# Designing a nanobody against a Duganella pectinesterase

The target is a pectinesterase from an unclassified Duganella, possibly a single domain of it.

Target sequence: MEGTVPRSFTVYKKNVAANTLVSLGGNGSATYNNYAVIVKPVIANLVVGDTLNAANWSVQGNLQPGDSLYGDRTVTIATLPSAYSGADWIRSANSSKAYTGAAQVRFTVTRNATLAVALDDRIAPAPAWLAAWTATTDTLTDDENGESRSFRIYTKPVVANTQVTLGDAGTTIYNNYLVMVK

Starting nanobody, numbered sequentially like the target: QVQLVESGGGSVQAGGSLRLSCAASGSTSSIFNVGWFRQAPGKEREGVAALTWSGGRTYYADSVKGRFTVSLDNAKNTVYLQMNSLKPEDTALYYCAALVLSPTGSGGPDAKYYWGQGTQVTVSA

Backbone model:
């Protein structure tokens, strides 16, 4: 009596990279209800405080060399450390480098993860909000009109369902940062 | 070198409406995006609404969606914010802002924010 007695469902979950083809089989029964599929994004609740550029920000999956680095430029990623290949990430607007407000972007990381920011290597010192993170020796590079720019990767561990606020780029004259979750 | 002058602020009771205007002058052909920010006492400045200078894309903060409408009058170089169903939490100093892009040598266009002086909106319960 489905309409008068609640039924329980067992939850099975699996983490998958963005752009992964997932094939789902039958539920093993002709008598019982079919299963439901729930997709939980790794990066959720994106709010861009830099409102004039908000339309050029987006959540992306499956980070790869050749991806467009910014929503408002034709610049692409040239080299990427293998640890970040396939990562969920945020494509930012490069023009957001002009925004100096304390909260350029907010979002939620929905699982335990390493949060990473790639900062234009010409920016020194790192902005104060980033200075407390772990500066790594990893870099990524872009292809900027035949020139390559290097970005230093900073990391911070985050626990599931942490709301994150990122500040300004640290200067208005170089490139805006890139955000990755691995 | 863009100048922005806001007008249309004032006091209104909750549930009322106001229309803000932002007149742009100077090198207005260099404007890429334009919009409205607000800052309430003791709070961080927050974005409210924005659109491209060509009028194509719009953006609204979740707190104002369905109540506020941003628009552009190209002939007057004027951006409007129509504010309906106003609430006391909408009380703030409202700023017009413009994002100007300029050509550079290598490395792509530079970006710069220009700000107006602000116009006060006060919504009483």
């Amino acid at each position: 009596m489905e309409g008068t007695v609640p039924r329980s469902f067992t939850v099975y979950k699996k983490n998958v990279a963005a752009n992964t083809l997932v094939s789902l089989g039958g539920n093993g029964s002709a008598t019982y209800n079919n299963y439901a599929v729930i997709v939980k994004p790794v990066i959720a609740n994106l709010v861009v405080g830099d409102t004039l550029n908000a339309a050029n920000w987006s959540v992306q999956g499956n980070l790869q060399p050749g991806d467009s680095l910014y929503g408002d430029r034709t610049v692409t990623i040239a080299t990427l450390p293998s640890a970040y290949s396939g990562a969920d990430w945020i494509r930012s607007a490069n023009s957001s480098k002009a925004y100096t407000g304390a909260a350029q972007v907010r979002f939620t990381v929905t699982r335990n993860a390493t949060l990473a920011v790639a900062l234009d290597d010409r920016i020194a010192p790192a902005p104060a909000w980033l200075a407390a993170w772990t500066a790594t020796t990893d870099t990524l590079t872009d292809d900027e009109n035949g020139e390559s720019r290097s970005f230093r990767i900073y990391t911070k561990p985050v626990v599931a369902n942490t709301q994150v606020t990122l500040g300004d780029a640290g200067t208005t004259i170089y490139n805006n940062y890139l955000v990755m979750v691995k | 070198q863009v100048q922005l002058v806001e007008s249309g602020g004032g006091s209104v009771q909750a549930g009322g409406s106001l229309r803000l205007s932002c007149a742009a002058s100077g090198s207005t052909s260099s404007i890429f995006n334009v919009g409205w920010f607000r800052q309430a006492p003791g709070k961080e400045r927050e974005g409210v609404a924005a659109l491209t200078w060509s009028g194509g894309r719009t953006y609204y903060a979740d707190s104002v969606k369905g109540r506020f409408t941003v628009s552009l009058d190209n002939a007057k170089n004027t951006v409007y914010l129509q504010m309906n169903s106003l609430k006391p939490e909408d009380t703030a100093l409202y700023y017009c802002a413009a994002l100007v892009l300029s050509p550079t040598g290598s490395g792509g266009p530079d970006a710069k924010y220009y700000w107006g002086q602000g116009t006060q909106v006060t919504v009483s319960a």

Nothing here is measured in a lab: every structure and outcome comes from computational prediction.

## CDR3 and CDR1 around target L52

Problem: Is predicted binding to the target enhanced by the CDR3 swap Y113R?

Solution: No, it is greatly diminished. Binder Y113 hydrogen-bonds to target D50 and rests against L52, A98 and Y99. With arginine, the complex cannot be placed reliably. Arginine could in principle pair with an aspartate, but it probably cannot replace a flat ring against these nonpolar surfaces.

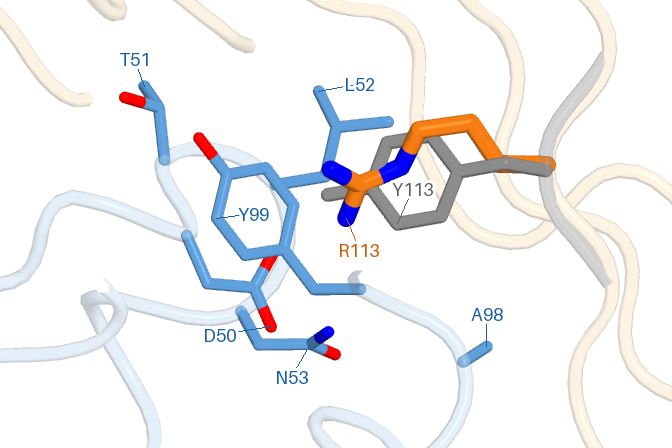
Y113R, overlaid on the earlier pose near target D50, L52, A98 and Y99, with the old side chain gray, the new one orange and target residues blue. In every panel, a dashed line is a polar contact in that particular model; the description keeps to bonds found in a majority of the models.

Problem: Would A97V+S106K, both in CDR3, be considered affinity-maturing?

Solution: No, predicted affinity erodes sharply, and the binding mode becomes uncertain. Binder A97 only grazes target L52, and binder S106 has no consistent partner. Valine may crowd the base of the loop, but the lysine could equally be responsible.

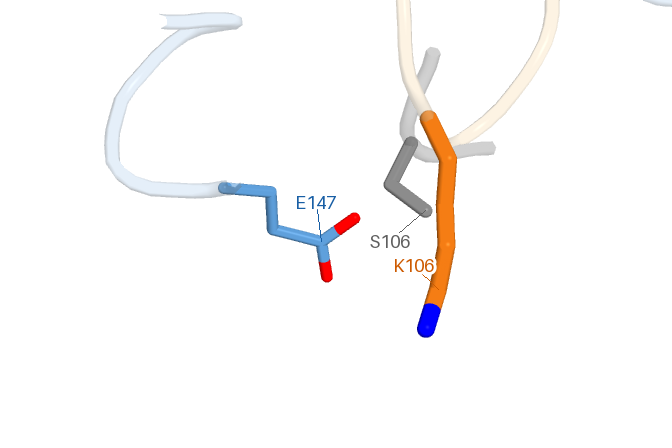
S106K shown with target E147.

Problem: Would N33Y+S102L, in CDR1 and CDR3, leave the nanobody binding any differently from the best design so far?

Solution: Yes, it is predicted to bind far more weakly, with no dependable pose. Binder N33 lies against target L52 and hydrogen-bonds to its backbone, while binder S102 makes no lasting contact. A bulky tyrosine is unlikely to reproduce the short amide's bond, though neither swap is tested alone.

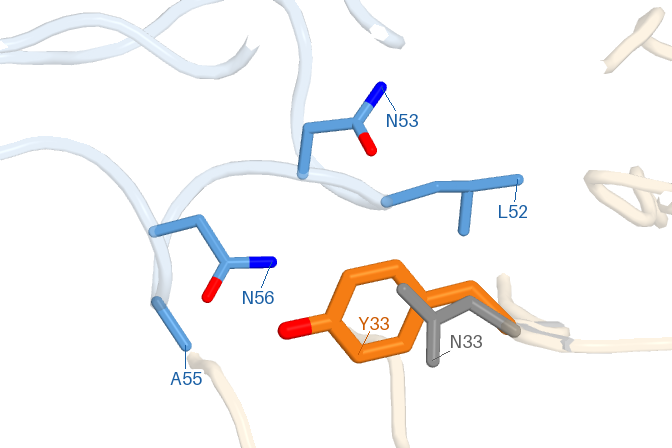
N33Y, overlaid on the earlier pose near target L52, N53, A55 and N56.

Problem: What verdict would you give G35E+Y113L, in CDR1 and CDR3?

Solution: Unfavourable; predicted binding drops steeply, and no clear docking emerges. Leucine lacks the ring and hydroxyl that binder Y113 presents to the target's D50 patch. Glutamate also puts bulk and charge where binder G35 skims the nonpolar target L52. Either could be costly.

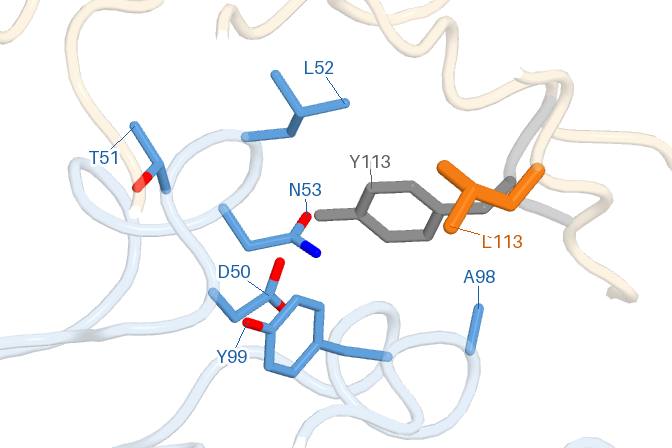
Y113L, overlaid on the earlier pose near target D50, L52, A98 and Y99.

## The CDR2 and CDR3 surfaces

Problem: Is predicted binding enhanced by R57V+G107Y, in CDR2 and CDR3?

Solution: Yes, greatly, and this variant becomes the best design so far. Binder R57 brushes target A55 and N56, whereas valine has no regular contact. Binder G107 just reaches target E144, whereas tyrosine packs against target R149, as aromatic rings often do with arginine. That added surface is a plausible cause, although the swaps are not separated. The gain comes despite binder A50 losing its packing on target T51 and L52, and binder Y59 losing target A54.

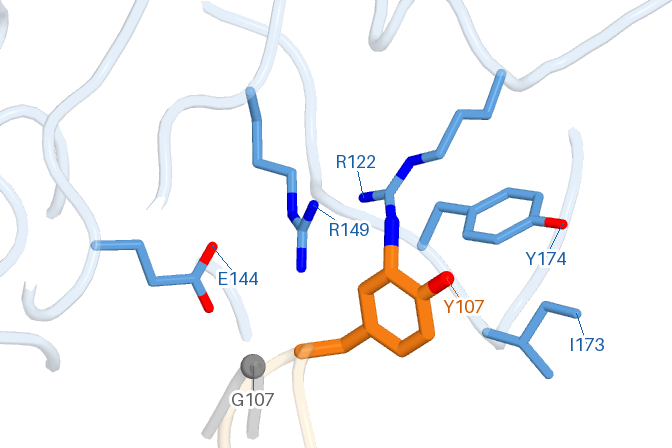
G107Y shown with target R122, E144, R149, I173 and Y174.

Problem: Would L99F, in CDR3, be expected to mature affinity?

Solution: No, modelled affinity falls a long way. Binder L99 sits against target L52, and phenylalanine leaves the complex without a trustworthy pose. Both side chains are hydrophobic, so the larger, stiffer ring probably does not fit.

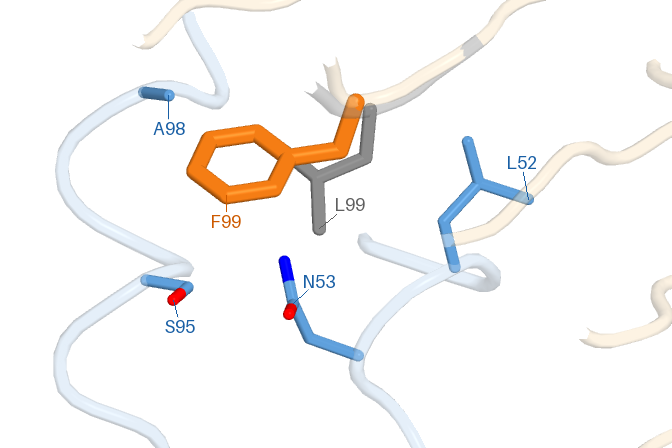
L99F, overlaid on the earlier pose near target L52, N53, S95 and A98.

Problem: Would A97L+S106N, both in CDR3, change how strongly the nanobody binds?

Solution: Yes, it is expected to bind much more weakly. Binder L97 still only grazes target L52, and binder N106 brushes target E147 as well as E144. The main changes lie elsewhere: binder A50 regains target L52, but binder F37, L99 and W115 lose their packing on target T51, L52 and Y99, respectively. Extra bulk at binder 97 may disturb this patch, which would also fit the valine variant, but both variants alter position 106 too.

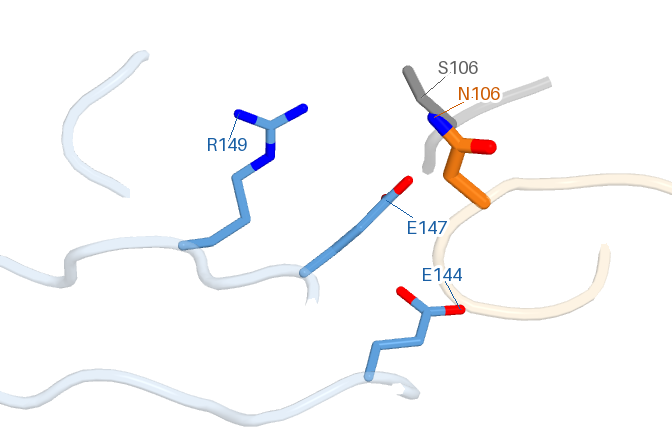
S106N shown with target E144, E147 and R149.

Problem: What is the verdict on P109L+Y113F, both in CDR3?

Solution: Unfavourable; computed binding goes far down, and the pose is unresolved. Binder P109 packs on target R73 and hydrogen-bonds to it through the backbone, and leucine may loosen the loop there. Phenylalanine removes the hydroxyl of binder Y113, which in the best design so far bonds to both target D50 and the L52 backbone. This pair cannot tell the two effects apart.

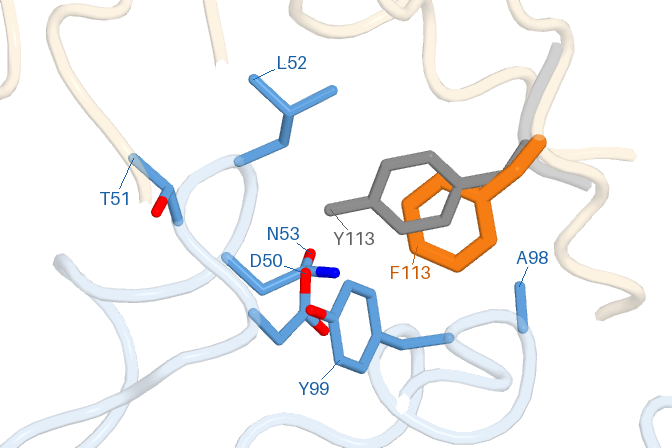
Y113F, overlaid on the earlier pose near target D50, L52, A98 and Y99.

Problem: Does Y59Q+Y107R, in CDR2 and CDR3, enhance predicted binding?

Solution: No, it diminishes it greatly. Binder Y59 packs on target T51, while glutamine merely skims T51 and A55. Binder R107 keeps the tyrosine's packing on target R149, lies against E144 and forms salt bridges with D142 and E144. However, it also brings positive charge close to target R122 and R149. Repulsion may cancel the attraction, or the lost ring at binder 59 may matter more.

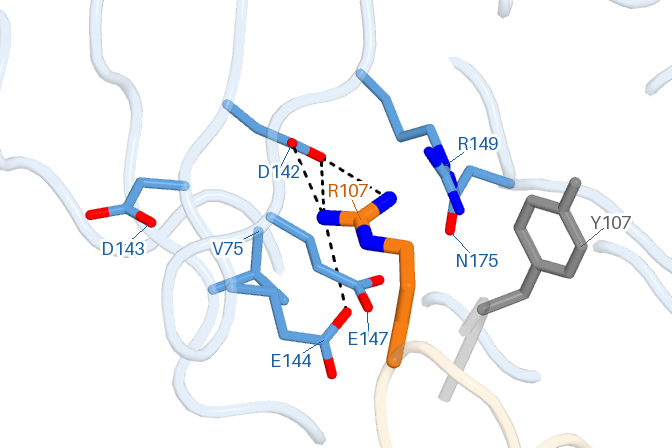
Y107R shown with target D142, E144, E147 and R149.

## The region from target D50 to Y99

Problem: Would Y113F alone be considered an affinity-maturing change?

Solution: No, predicted affinity erodes severely, and no reliable complex forms in the model. The ring that lies on target D50, L52, A98 and Y99 is retained, and only the hydroxyl is removed. This points to its hydrogen bonds with target D50 and the L52 backbone as key. Together with the arginine result, it suggests that the site needs both ring and hydroxyl.

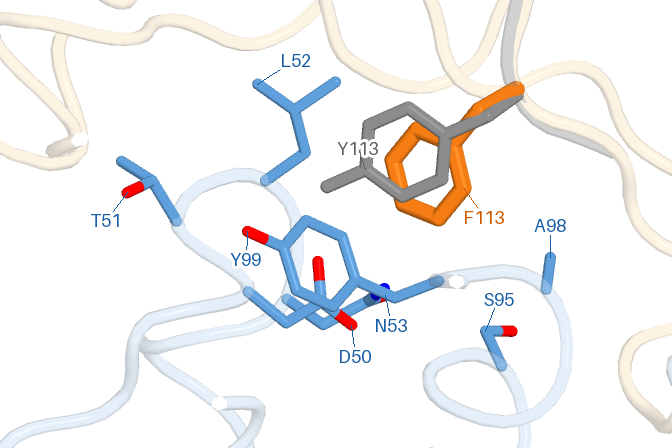
Y113F, overlaid on the earlier pose near target D50, L52, S95, A98 and Y99.

Problem: Would Y59Q+K112Y, in CDR2 and CDR3, bind any differently from the best design so far?

Solution: Yes, far more weakly in the prediction, with the pose left in doubt. The swaps remove the binder Y59 ring from target T51 and put a ring where binder K112 lightly meets target A98. Both variants containing Y59Q fare badly, which suggests that this tyrosine matters without proving it.

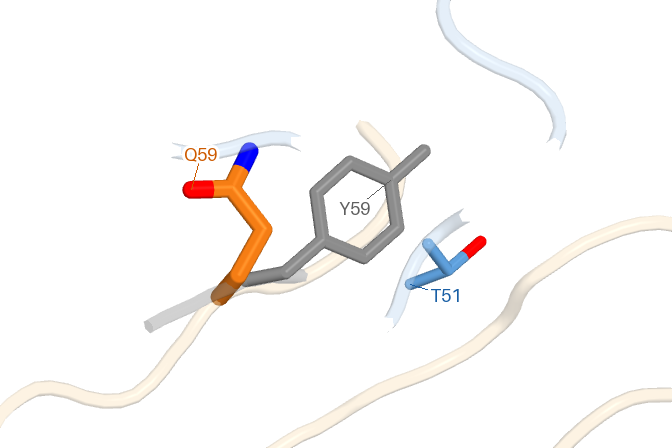
Y59Q, overlaid on the earlier pose near target T51.

Problem: How would you judge G35D+L101E, in CDR1 and CDR3?

Solution: Unfavourable; predicted binding falls heavily, and the nanobody finds no settled position. Binder G35 and L101 lie just within reach of target L52 and S95, respectively. Acids here may have to shed water without gaining a positive partner. The earlier G35E variant is consistent with this, though it also carries another swap.

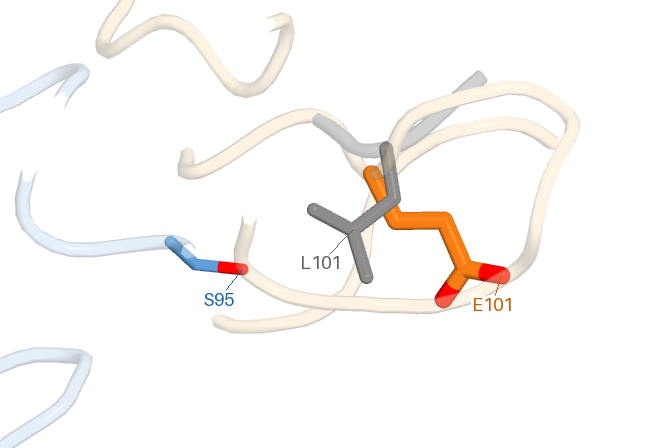
L101E, overlaid on the earlier pose near target S95.

## CDR3 near target E144

Problem: Is predicted binding enhanced by the CDR3 swap S106G?

Solution: No, it is essentially unaltered, and the swap is not kept. Binder S106 only brushes target E144, and glycine has no persistent contact. The serine side chain apparently contributes little, although this does not show that larger residues are harmless.

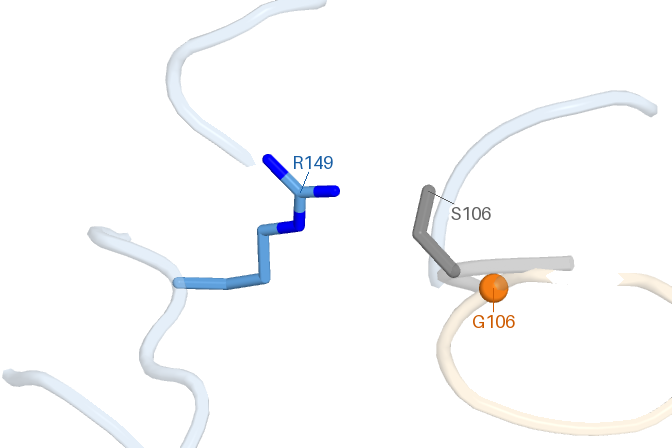
S106G shown with target R149.

Problem: Would F32T+G108E, in CDR1 and CDR3, count as affinity-maturing?

Solution: Yes, predicted affinity improves, and both swaps are carried forward. Binder position 32 has no stable target contact before or after. Binder G108 grazes target E144, whereas glutamate packs against it and forms a salt bridge with target R73. That bridge may outweigh the like charge of E144, though F32T could help indirectly.

Elsewhere, binder A50 regains target T51 and L52, and binder D110 settles against target I173. Binder L99 loses its packing on target L52, and binder P109 loses its backbone bond to target R73.

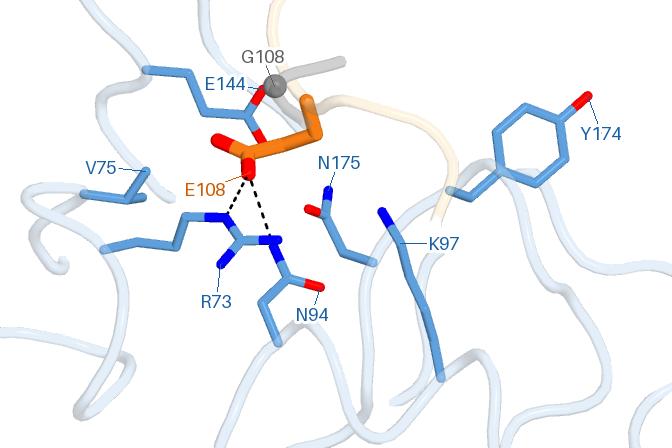
G108E shown with target R73, N94, K97 and E144.

## The edges of the target L52 patch

Problem: Would L99D+D110G, both in CDR3, alter binding relative to the best design so far?

Solution: Yes, modelled binding is much weaker. Binder L99 by now only skims target L52, N53, S95 and A98. Aspartate hydrogen-bonds to N53 and S95, and binder N33 gains a bond to target N53. Against that, glycine gives up most of binder D110's contact with target I173. Binder F37 and A50 stop packing on target T51, and binder E44 loses its salt bridge with target R106. The new hydrogen bonds may not repay these losses or the cost of partly burying an acid.

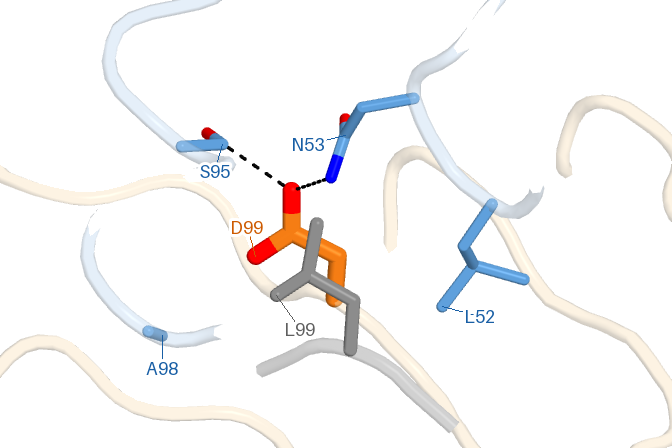
L99D shown with target L52, N53, S95 and A98.

Problem: What verdict would you give T58L, in CDR2?

Solution: Favourable; predicted binding goes up, and the swap is kept. Binder T58 grazes target A55, and leucine adds only a light touch on L52, so local contacts hardly explain the gain. Farther away, binder Y107 gains hydrogen bonds to the side chain and backbone of target T74 and packs on N145, while binder E108 moves clear of target E144's charge. Binder F37 and A50 lose their packing on target T51. The leucine may act by shifting how the nanobody sits.

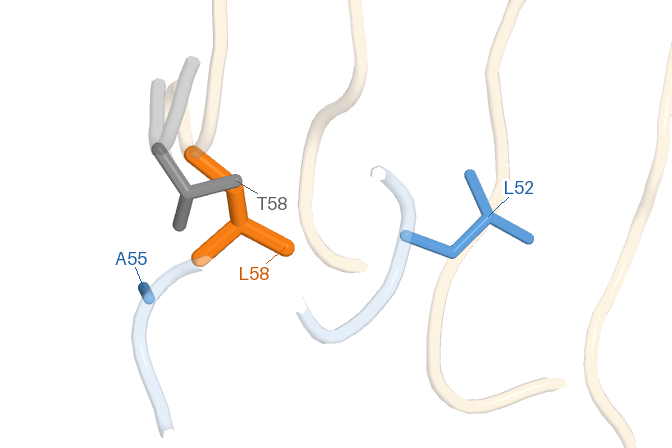
T58L shown with target L52 and A55.

## The whole interface

The best design overall carries F32T+R57V+T58L+G107Y+G108E. It is predicted to bind far better than the start, with a confidently modelled interface.

Final sequence: QVQLVESGGGSVQAGGSLRLSCAASGSTSSITNVGWFRQAPGKEREGVAALTWSGGVLYYADSVKGRFTVSLDNAKNTVYLQMNSLKPEDTALYYCAALVLSPTGSYEPDAKYYWGQGTQVTVSA

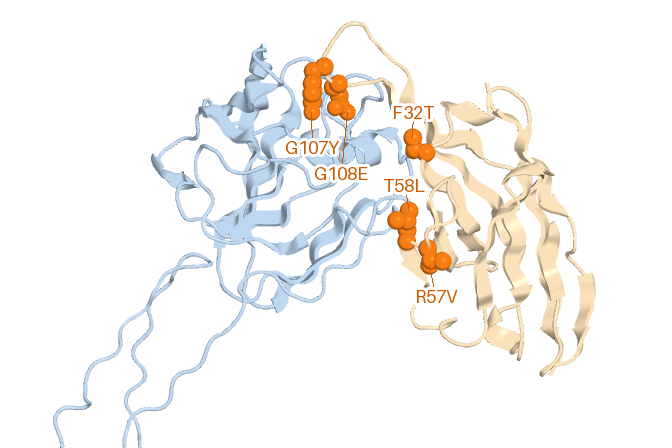
The final complex, with the target pale blue, the binder pale orange and side chains that differ from the start as orange spheres.

The predictions favor tyrosine at binder 113 most clearly, with its ring on target L52, A98 and Y99 and its hydroxyl bonded to D50. Around it, they favor keeping binder N33 for the target L52 backbone, and binder F37, A50 and W115 as nonpolar cover for target L52 and Y99. Binder Y59 rests on target T51, binder E44 pairs with target R106, and leucine is preferred to threonine at binder 58.

Along CDR3, the favored designs have tyrosine at 107 and glutamate at 108, though each arrives with another swap. In the final model, binder Y107 packs on target R73, V75, E144 and N145 and bonds to T74. Binder E108 forms salt bridges with target R73 and K97 and bonds to N94. Binder residues 109 to 112 extend the contact across target K97, T172 and I173.

The predictions argue against replacing binder Y113, even with phenylalanine, and against phenylalanine at binder 99. On weaker evidence from paired swaps, they also discourage bulk at binder 33 and 97, acids at 35, 99 and 101, glutamine at 59 and arginine at 107.